# A nanobody on a DUF1801 domain: reading the interface swap by swap

The target is a DUF1801 domain-containing protein from the Terrabacteria group, and the binder is a nanobody (a single VHH domain) of 119 residues.

Target sequence: MAGGKPAVTPEHILTGHTPEIVDLANQLRGLVRAAAAELAETAYPVWHAIGYRHPAAGYVCGIFPYADHLKVYFEHGRFLPDPAGVLEGDGQQTRYVRIQDEDELAAKAPALADLVTAGIGFKN

Starting binder sequence: QVQLVESGGGLVQAGGSLRLSCGASGTIFSINIMGWYRQASGKQRELVASILGTGATYYADSVKGRFTISRDNAKNTVYLQMNSLKPEDTAVYYCKAFIKTYDISAKYWGQGTQVTVSS

Predicted complex (target, then binder):
Amino acid sequence: MAGGKPAVTPEHILTGHTPEIVDLANQLRGLVRAAAAELAETAYPVWHAIGYRHPAAGYVCGIFPYADHLKVYFEHGRFLPDPAGVLEGDGQQTRYVRIQDEDELAAKAPALADLVTAGIGFKN
Amino acid sequence: QVQLVESGGGLVQAGGSLRLSCGASGTIFSINIMGWYRQASGKQRELVASILGTGATYYADSVKGRFTISRDNAKNTVYLQMNSLKPEDTAVYYCKAFIKTYDISAKYWGQGTQVTVSS
């Protein structure tokens, strides 16, 4: 049954982006995996995103690449602790962290790792 | 004033191993992101492996399970252990680092080191 139509991959989501955005996205994938190895990574072509789901906690976060930046959306970001002040947005529950370049990745990586962990701990 | 110096490249038979080193010199507050890139003749440069200041690593699918990136912060050095080498790993390998000094943060590239894997 696993032999159905070809699955869309994270690499497919990144097709057409600049090498700089591709590199940043892949570094963010590494960050999410290091923060929580149990998250299942799935490509979401309708969202144009790489999403992360915990087997018990459900959907946690996703990496959304754009032409000149990325956003990492947290499903329940409004409710997550954010002492570094990196979350943006005003949705009912989602928030995101914007990453435009390596300087921002370097500065925000510790906070992103903490947000992934906190997002897993959040229950709906 | 920051320099990256790569070493450890060379010629090796398929199935062999090499360890690349990239040492950073100069006045350095921190090395926030370090990565190894490679460029085969006539091809685009590709990210092979990276390590963030948090310790988080990324590996290209073509090298997963065979290559390991690590860092020694006391020596401002990053390593790429390359095992089970294949002819398609033949390339010039470049170290890239995003380094914070007390005054600035900037990207630095090494000069490249040739890795050649014979069949």

Both chains are numbered sequentially from their first residue, so the binder numbers won't match the usual antibody schemes. The structures are computed models, and the verdicts on binding are predictions of interface quality too, with no bench data behind them.

The site is made of helical residues on the target. One stretch runs from Asp23 to Ala34, another from Glu102 to Pro110, and Glu11 sits at the edge. It is a mixed surface: Leu31, Ala106, Ala109 and Pro110 are apolar, Asn26 and Gln27 are polar, and Asp23, Glu102 and Asp103 are acidic.

In the starting design, the binder's CDR2 covered much of the first stretch. Its Leu52 and Ala56 lay against target Leu31, Tyr58 packed on and hydrogen-bonded to Asn26, and Thr54 reached across to Ala109 and Pro110. CDR1 put Asn32 and Ile33 near Ala106, with Ile33 also touching Glu102 and Leu105. In CDR3, Lys96 formed a salt bridge with Glu102, while Phe98 rested on Glu102, Asp103 and Ala106. From the framework, Tyr37 and Leu47 met Asp23. Two spots looked less comfortable, with like charges close together: binder Asp61 near target Glu11, and binder Lys64 near target Arg33.

Each swap was made on the best design so far, which I'll call the baseline. A swap predicted to improve on it was kept; otherwise the baseline stayed as it was.

## CDR2 opposite Leu31 and Gln27

Trial 1 was leucine 52 to isoleucine. In the baseline, Leu52 sat in CDR2 against target Leu31, one apolar side chain on another. The isoleucine 52 variant, set against the baseline, was predicted to be a much weaker binder of the target. The model gave no dependable placement for it, so there are no new contacts to read. Isoleucine is as greasy as leucine but branches closer to the backbone, so shape is the likelier issue, though that is an inference.

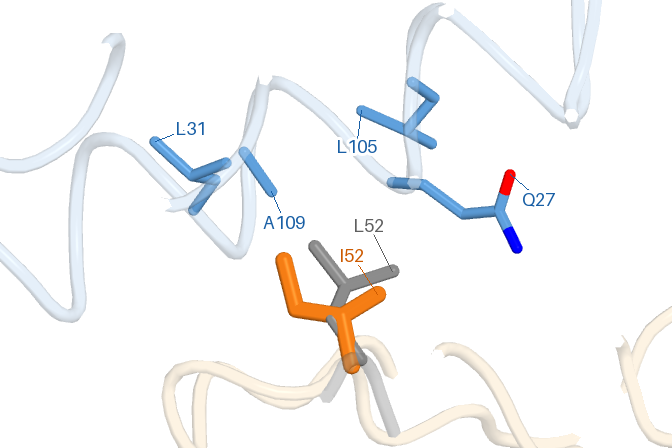
Leucine 52 to isoleucine, with the old side chain in gray, the new one in orange and target residues Gln27, Leu31, Leu105 and Ala109 in blue. Here and below, any dashes link polar atoms that lie close in one sampled model; some don't hold up in repeat predictions, and the text doesn't count them.

Trial 2 was serine 50 to asparagine. Ser50, also in CDR2, made only marginal contact with target Gln27. Predicted binding strength for the asparagine 50 variant seemed far lower than for the baseline. Again the model could not settle on a trustworthy pose. Asparagine is polar and so is Gln27, so polarity is an unlikely culprit; the extra bulk may have been hard to fit.

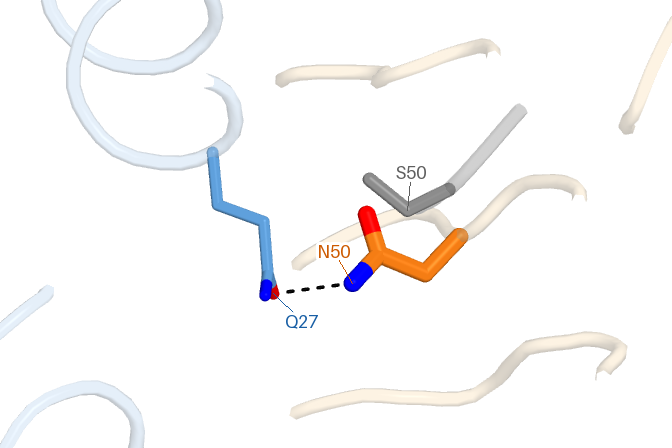
Serine 50 to asparagine, near target Gln27.

## CDR3 on the acidic patch, and Leu52 once more

Trial 3 was phenylalanine 98 to leucine. Phe98 in CDR3 packed on target Glu102, Asp103 and Ala106. The predicted interaction made by the leucine 98 variant gained strength over the baseline, so leucine 98 was carried forward. The new side chain still lay against Glu102 and Asp103 but no longer touched Ala106. Fewer neighbors and a better prediction is not something the contacts explain by themselves; perhaps a smaller apolar group simply fitted better here than a large aromatic ring.

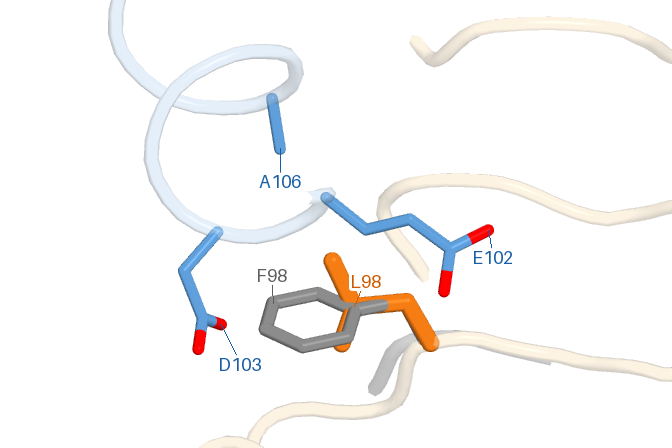
Phenylalanine 98 to leucine, with target residues Glu102, Asp103 and Ala106.

Trial 4 was leucine 52 to asparagine, back at the CDR2 position facing target Leu31. For the asparagine 52 variant, predicted affinity for the target was much lower than the baseline's. No reliable interface came out of the modelling. Asparagine puts a polar amide where an apolar side chain had met an apolar partner, which probably costs more than it returns.

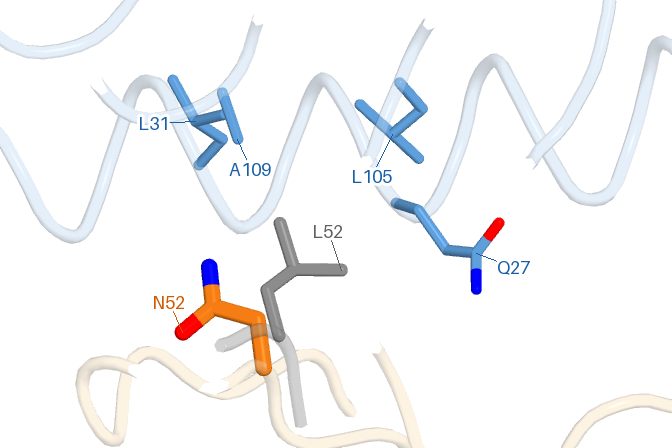
Leucine 52 to asparagine, laid onto the earlier design's pose, with target residues Gln27, Leu31, Leu105 and Ala109.

Trial 5 was leucine 98 to arginine. The newly adopted Leu98 packed on target Glu102 and Asp103, both negatively charged. Per the model, arginine 98 probably lowered affinity for the target, and by a wide margin. The predicted pose was too uncertain to yield contacts. On charge alone, arginine beside two acids looks attractive, so charge doesn't explain this one. The position may favor an apolar side chain despite its acidic neighbors, as both phenylalanine and leucine gave readable interfaces there.

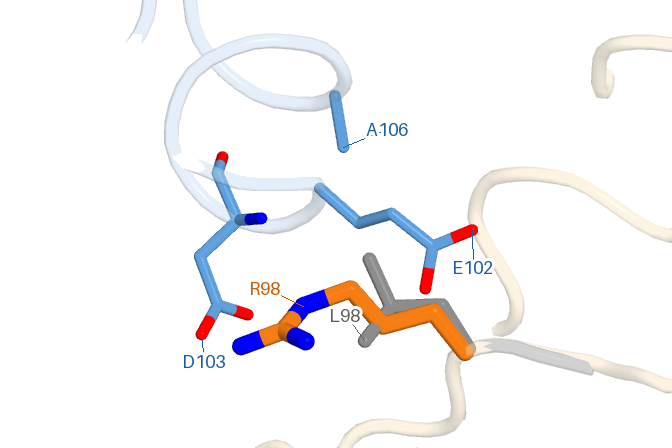
Leucine 98 to arginine, laid onto the earlier design's pose, with target residues Glu102, Asp103 and Ala106.

## CDR1 over Ala106

Trial 6 was asparagine 32 to aspartate. Asn32 in CDR1 packed on target Ala106. In the aspartate 32 variant, the binder's predicted hold on the target was much weaker. Asp32 kept the contact with Ala106, but elsewhere the framework residue Leu47 lost its packing on target Asp23. The two side chains are nearly the same size, so the added negative charge is the obvious suspect, given that Glu102 and Asp103 lie in the same stretch of the target as Ala106.

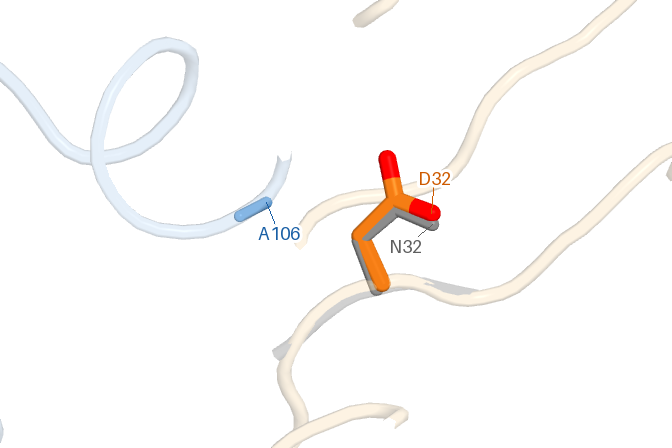
Asparagine 32 to aspartate, with target Ala106.

## CDR2 from Asn26 across to Pro110

Trial 7 was tyrosine 58 to tryptophan. Tyr58, late in CDR2, packed on target Asn26; the hydrogen bond seen in the starting design was no longer present in the baseline. The tryptophan 58 variant, set against the baseline, was predicted to be a stronger binder of the target, and it became the new baseline. Trp58 still packed on Asn26. Its larger aromatic surface may cover that part of the target better.

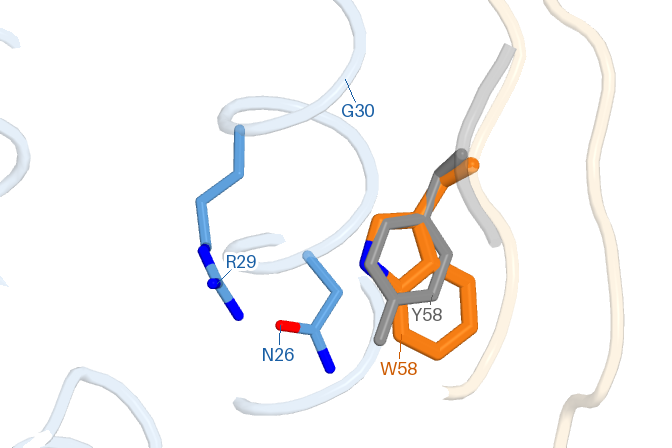
Tyrosine 58 to tryptophan, with target residues Asn26, Arg29 and Gly30.

Trial 8 was glycine 53 to alanine. Gly53 sits in CDR2 and had no steady contact with the target. Predicted binding strength for the alanine 53 variant seemed lower than for the baseline, a plain drop rather than a collapse. Ala53 made no steady contact either, so the contacts leave the result unexplained. Glycine can adopt backbone shapes that alanine disfavors, and a small shift in the loop is one possibility.

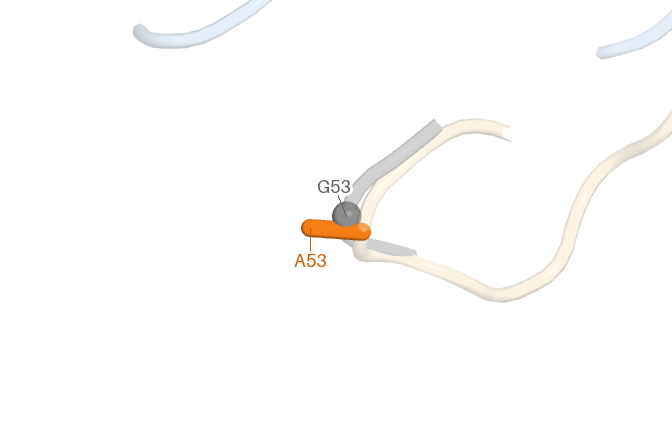
Glycine 53 to alanine, with no target residue close enough to be drawn.

Trial 9 was threonine 54 to valine. Thr54 in CDR2 packed on target Ala109 and Pro110. The predicted interaction made by the valine 54 variant gained strength over the baseline, and valine 54 was kept. Val54 touched the same two residues. The side chains are close in size, but valine has a methyl where threonine has a hydroxyl, which likely suits an apolar patch better.

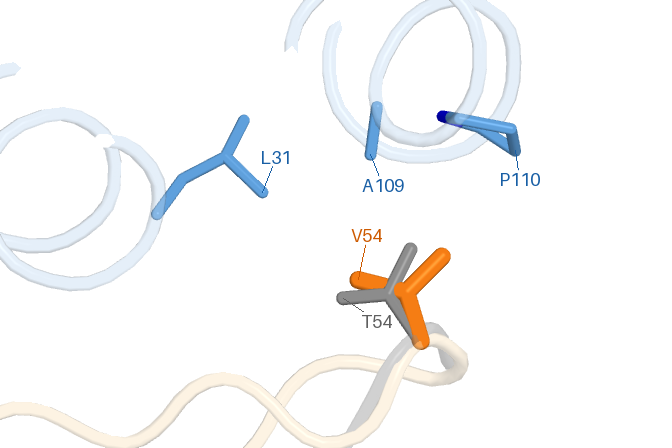
Threonine 54 to valine, with target residues Leu31, Ala109 and Pro110.

Trial 10 was serine 50 to methionine. By now Ser50 was properly packed on target Gln27. For the methionine 50 variant, predicted affinity for the target was much lower than the baseline's. The model offered no pose worth interpreting. Methionine is far longer than serine, and as asparagine had fared badly here as well, limited room is a reasonable guess.

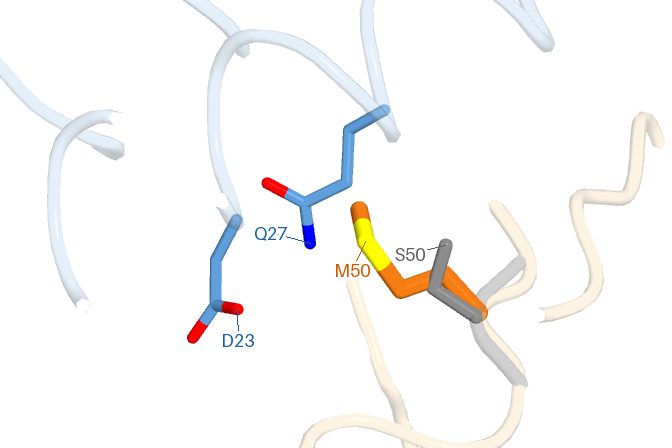
Serine 50 to methionine, laid onto the earlier design's pose, with target residues Asp23 and Gln27.

Trial 11 was tryptophan 58 to tyrosine, the reverse of an earlier swap but now with valine at 54. Trp58 packed on target Asn26. Per the model, tyrosine 58 probably lowered affinity for the target, and by a lot. Tyr58 packed on Asn26 and also hydrogen-bonded to it, so gaining a polar contact did not make up for losing the larger ring. The loss looked bigger than the earlier gain, and the contacts don't say why.

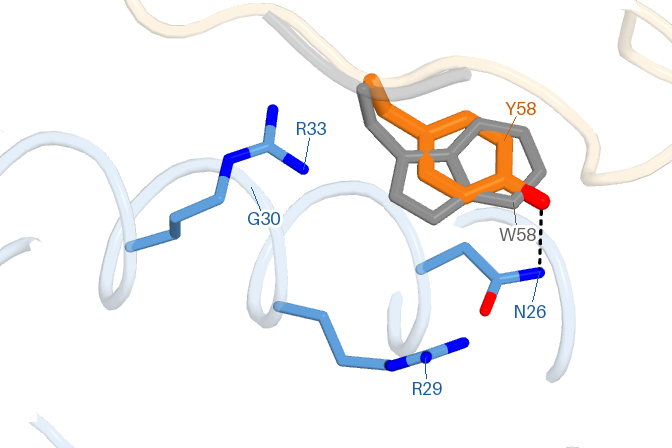
Tryptophan 58 to tyrosine, with target residues Asn26, Arg29, Gly30 and Arg33.

## The far end of CDR3

Trial 12 was lysine 107 to leucine. Lys107, near the end of CDR3, just grazed target Glu102. In the leucine 107 variant, the binder's predicted hold on the target was much weaker. No interface could be read with any certainty. The swap removed a positive charge close to an acidic residue, which may matter even where contact is slight.

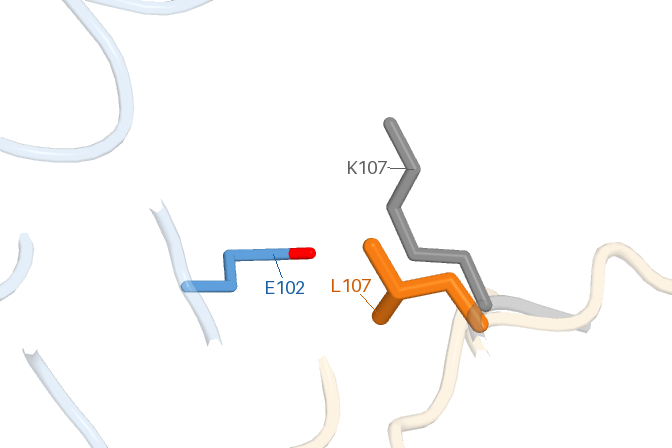
Lysine 107 to leucine, laid onto the earlier design's pose, with target Glu102.

## CDR2 around Asn26, Leu31 and Pro110

Trial 13 was tryptophan 58 to serine, with Trp58 still packed on target Asn26. The serine 58 variant, set against the baseline, was predicted to be a much weaker binder of the target. The modelled placement was not dependable. Serine is small and has no ring, so most of the surface that covered Asn26 would be gone.

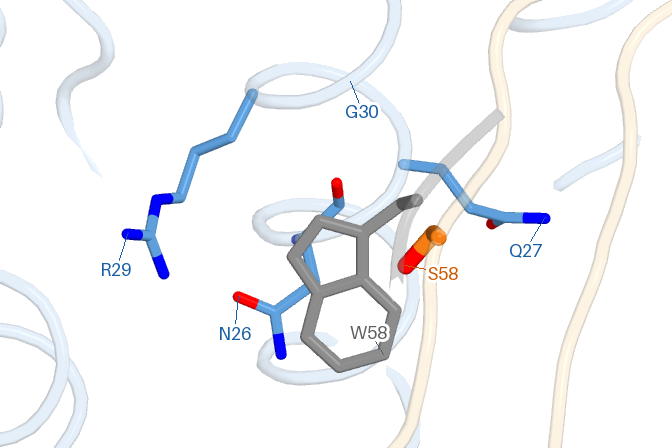
Tryptophan 58 to serine, with target residues Asn26, Gln27, Arg29 and Gly30.

Trial 14 was alanine 56 to valine. Ala56 in CDR2 packed on target Leu31. Predicted binding strength for the valine 56 variant seemed far lower than for the baseline. The model lost track of a credible pose. Valine is apolar too, so its added bulk is the likelier problem.

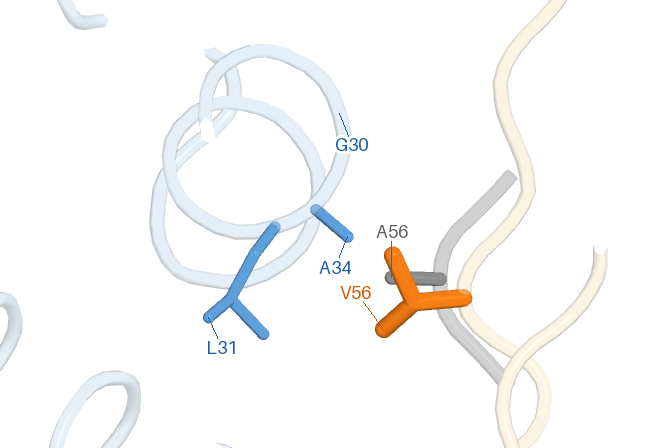
Alanine 56 to valine, with target residues Gly30, Leu31 and Ala34.

Trial 15 was valine 54 to tryptophan. Val54 packed on target Ala109 and Pro110. The predicted interaction made by the tryptophan 54 variant lost a great deal of strength against the baseline. Here too, no trustworthy contacts emerged. Tryptophan is apolar enough for the patch but much larger than valine or threonine, so size is the probable obstacle.

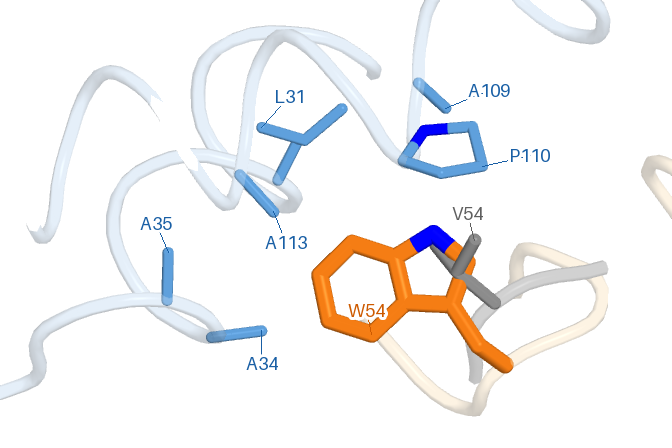
Valine 54 to tryptophan, with target residues Leu31, Ala34, Ala35, Ala109, Pro110 and Ala113.

## The best design

That closed the trials. The best design carries leucine 98, tryptophan 58 and valine 54, and is predicted to bind far better than the start.

Best binder sequence: QVQLVESGGGLVQAGGSLRLSCGASGTIFSINIMGWYRQASGKQRELVASILGVGATWYADSVKGRFTISRDNAKNTVYLQMNSLKPEDTAVYYCKALIKTYDISAKYWGQGTQVTVSS

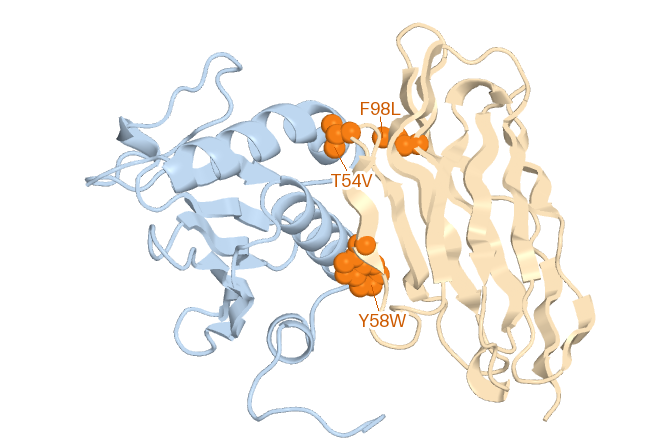
The whole final complex, with the target in pale blue, the binder in pale orange and the side chains that differ from the start as orange spheres.

## What this target wants from a binder

The predictions favor a CDR2 fitted closely to the target. Position 52 should stay leucine against Leu31, since both isoleucine and asparagine failed there. Positions 50 and 56 call for small side chains, serine and alanine, and every larger one tried was heavily penalized. Position 54 suits a compact apolar group on Ala109 and Pro110: valine over threonine, and not tryptophan. Position 58 wants a broad aromatic on Asn26, with tryptophan ahead of tyrosine and serine a poor choice. Glycine 53 is best left alone, even though it touches nothing.

In CDR3, position 98 favors leucine over phenylalanine, and arginine should be avoided despite the acids nearby. Lysine 107 appears worth keeping. In CDR1, avoid a negative charge at position 32.

Some contacts were never tested by a swap: the Lys96 salt bridge with Glu102, the Tyr37 hydrogen bond to Asp23, and Ile33 against Glu102, Leu105 and Ala106. They persist in the best design and look sensible to preserve. Binder Asp61 still sits near target Glu11, an unfavorable pairing of like charges that remains an open question.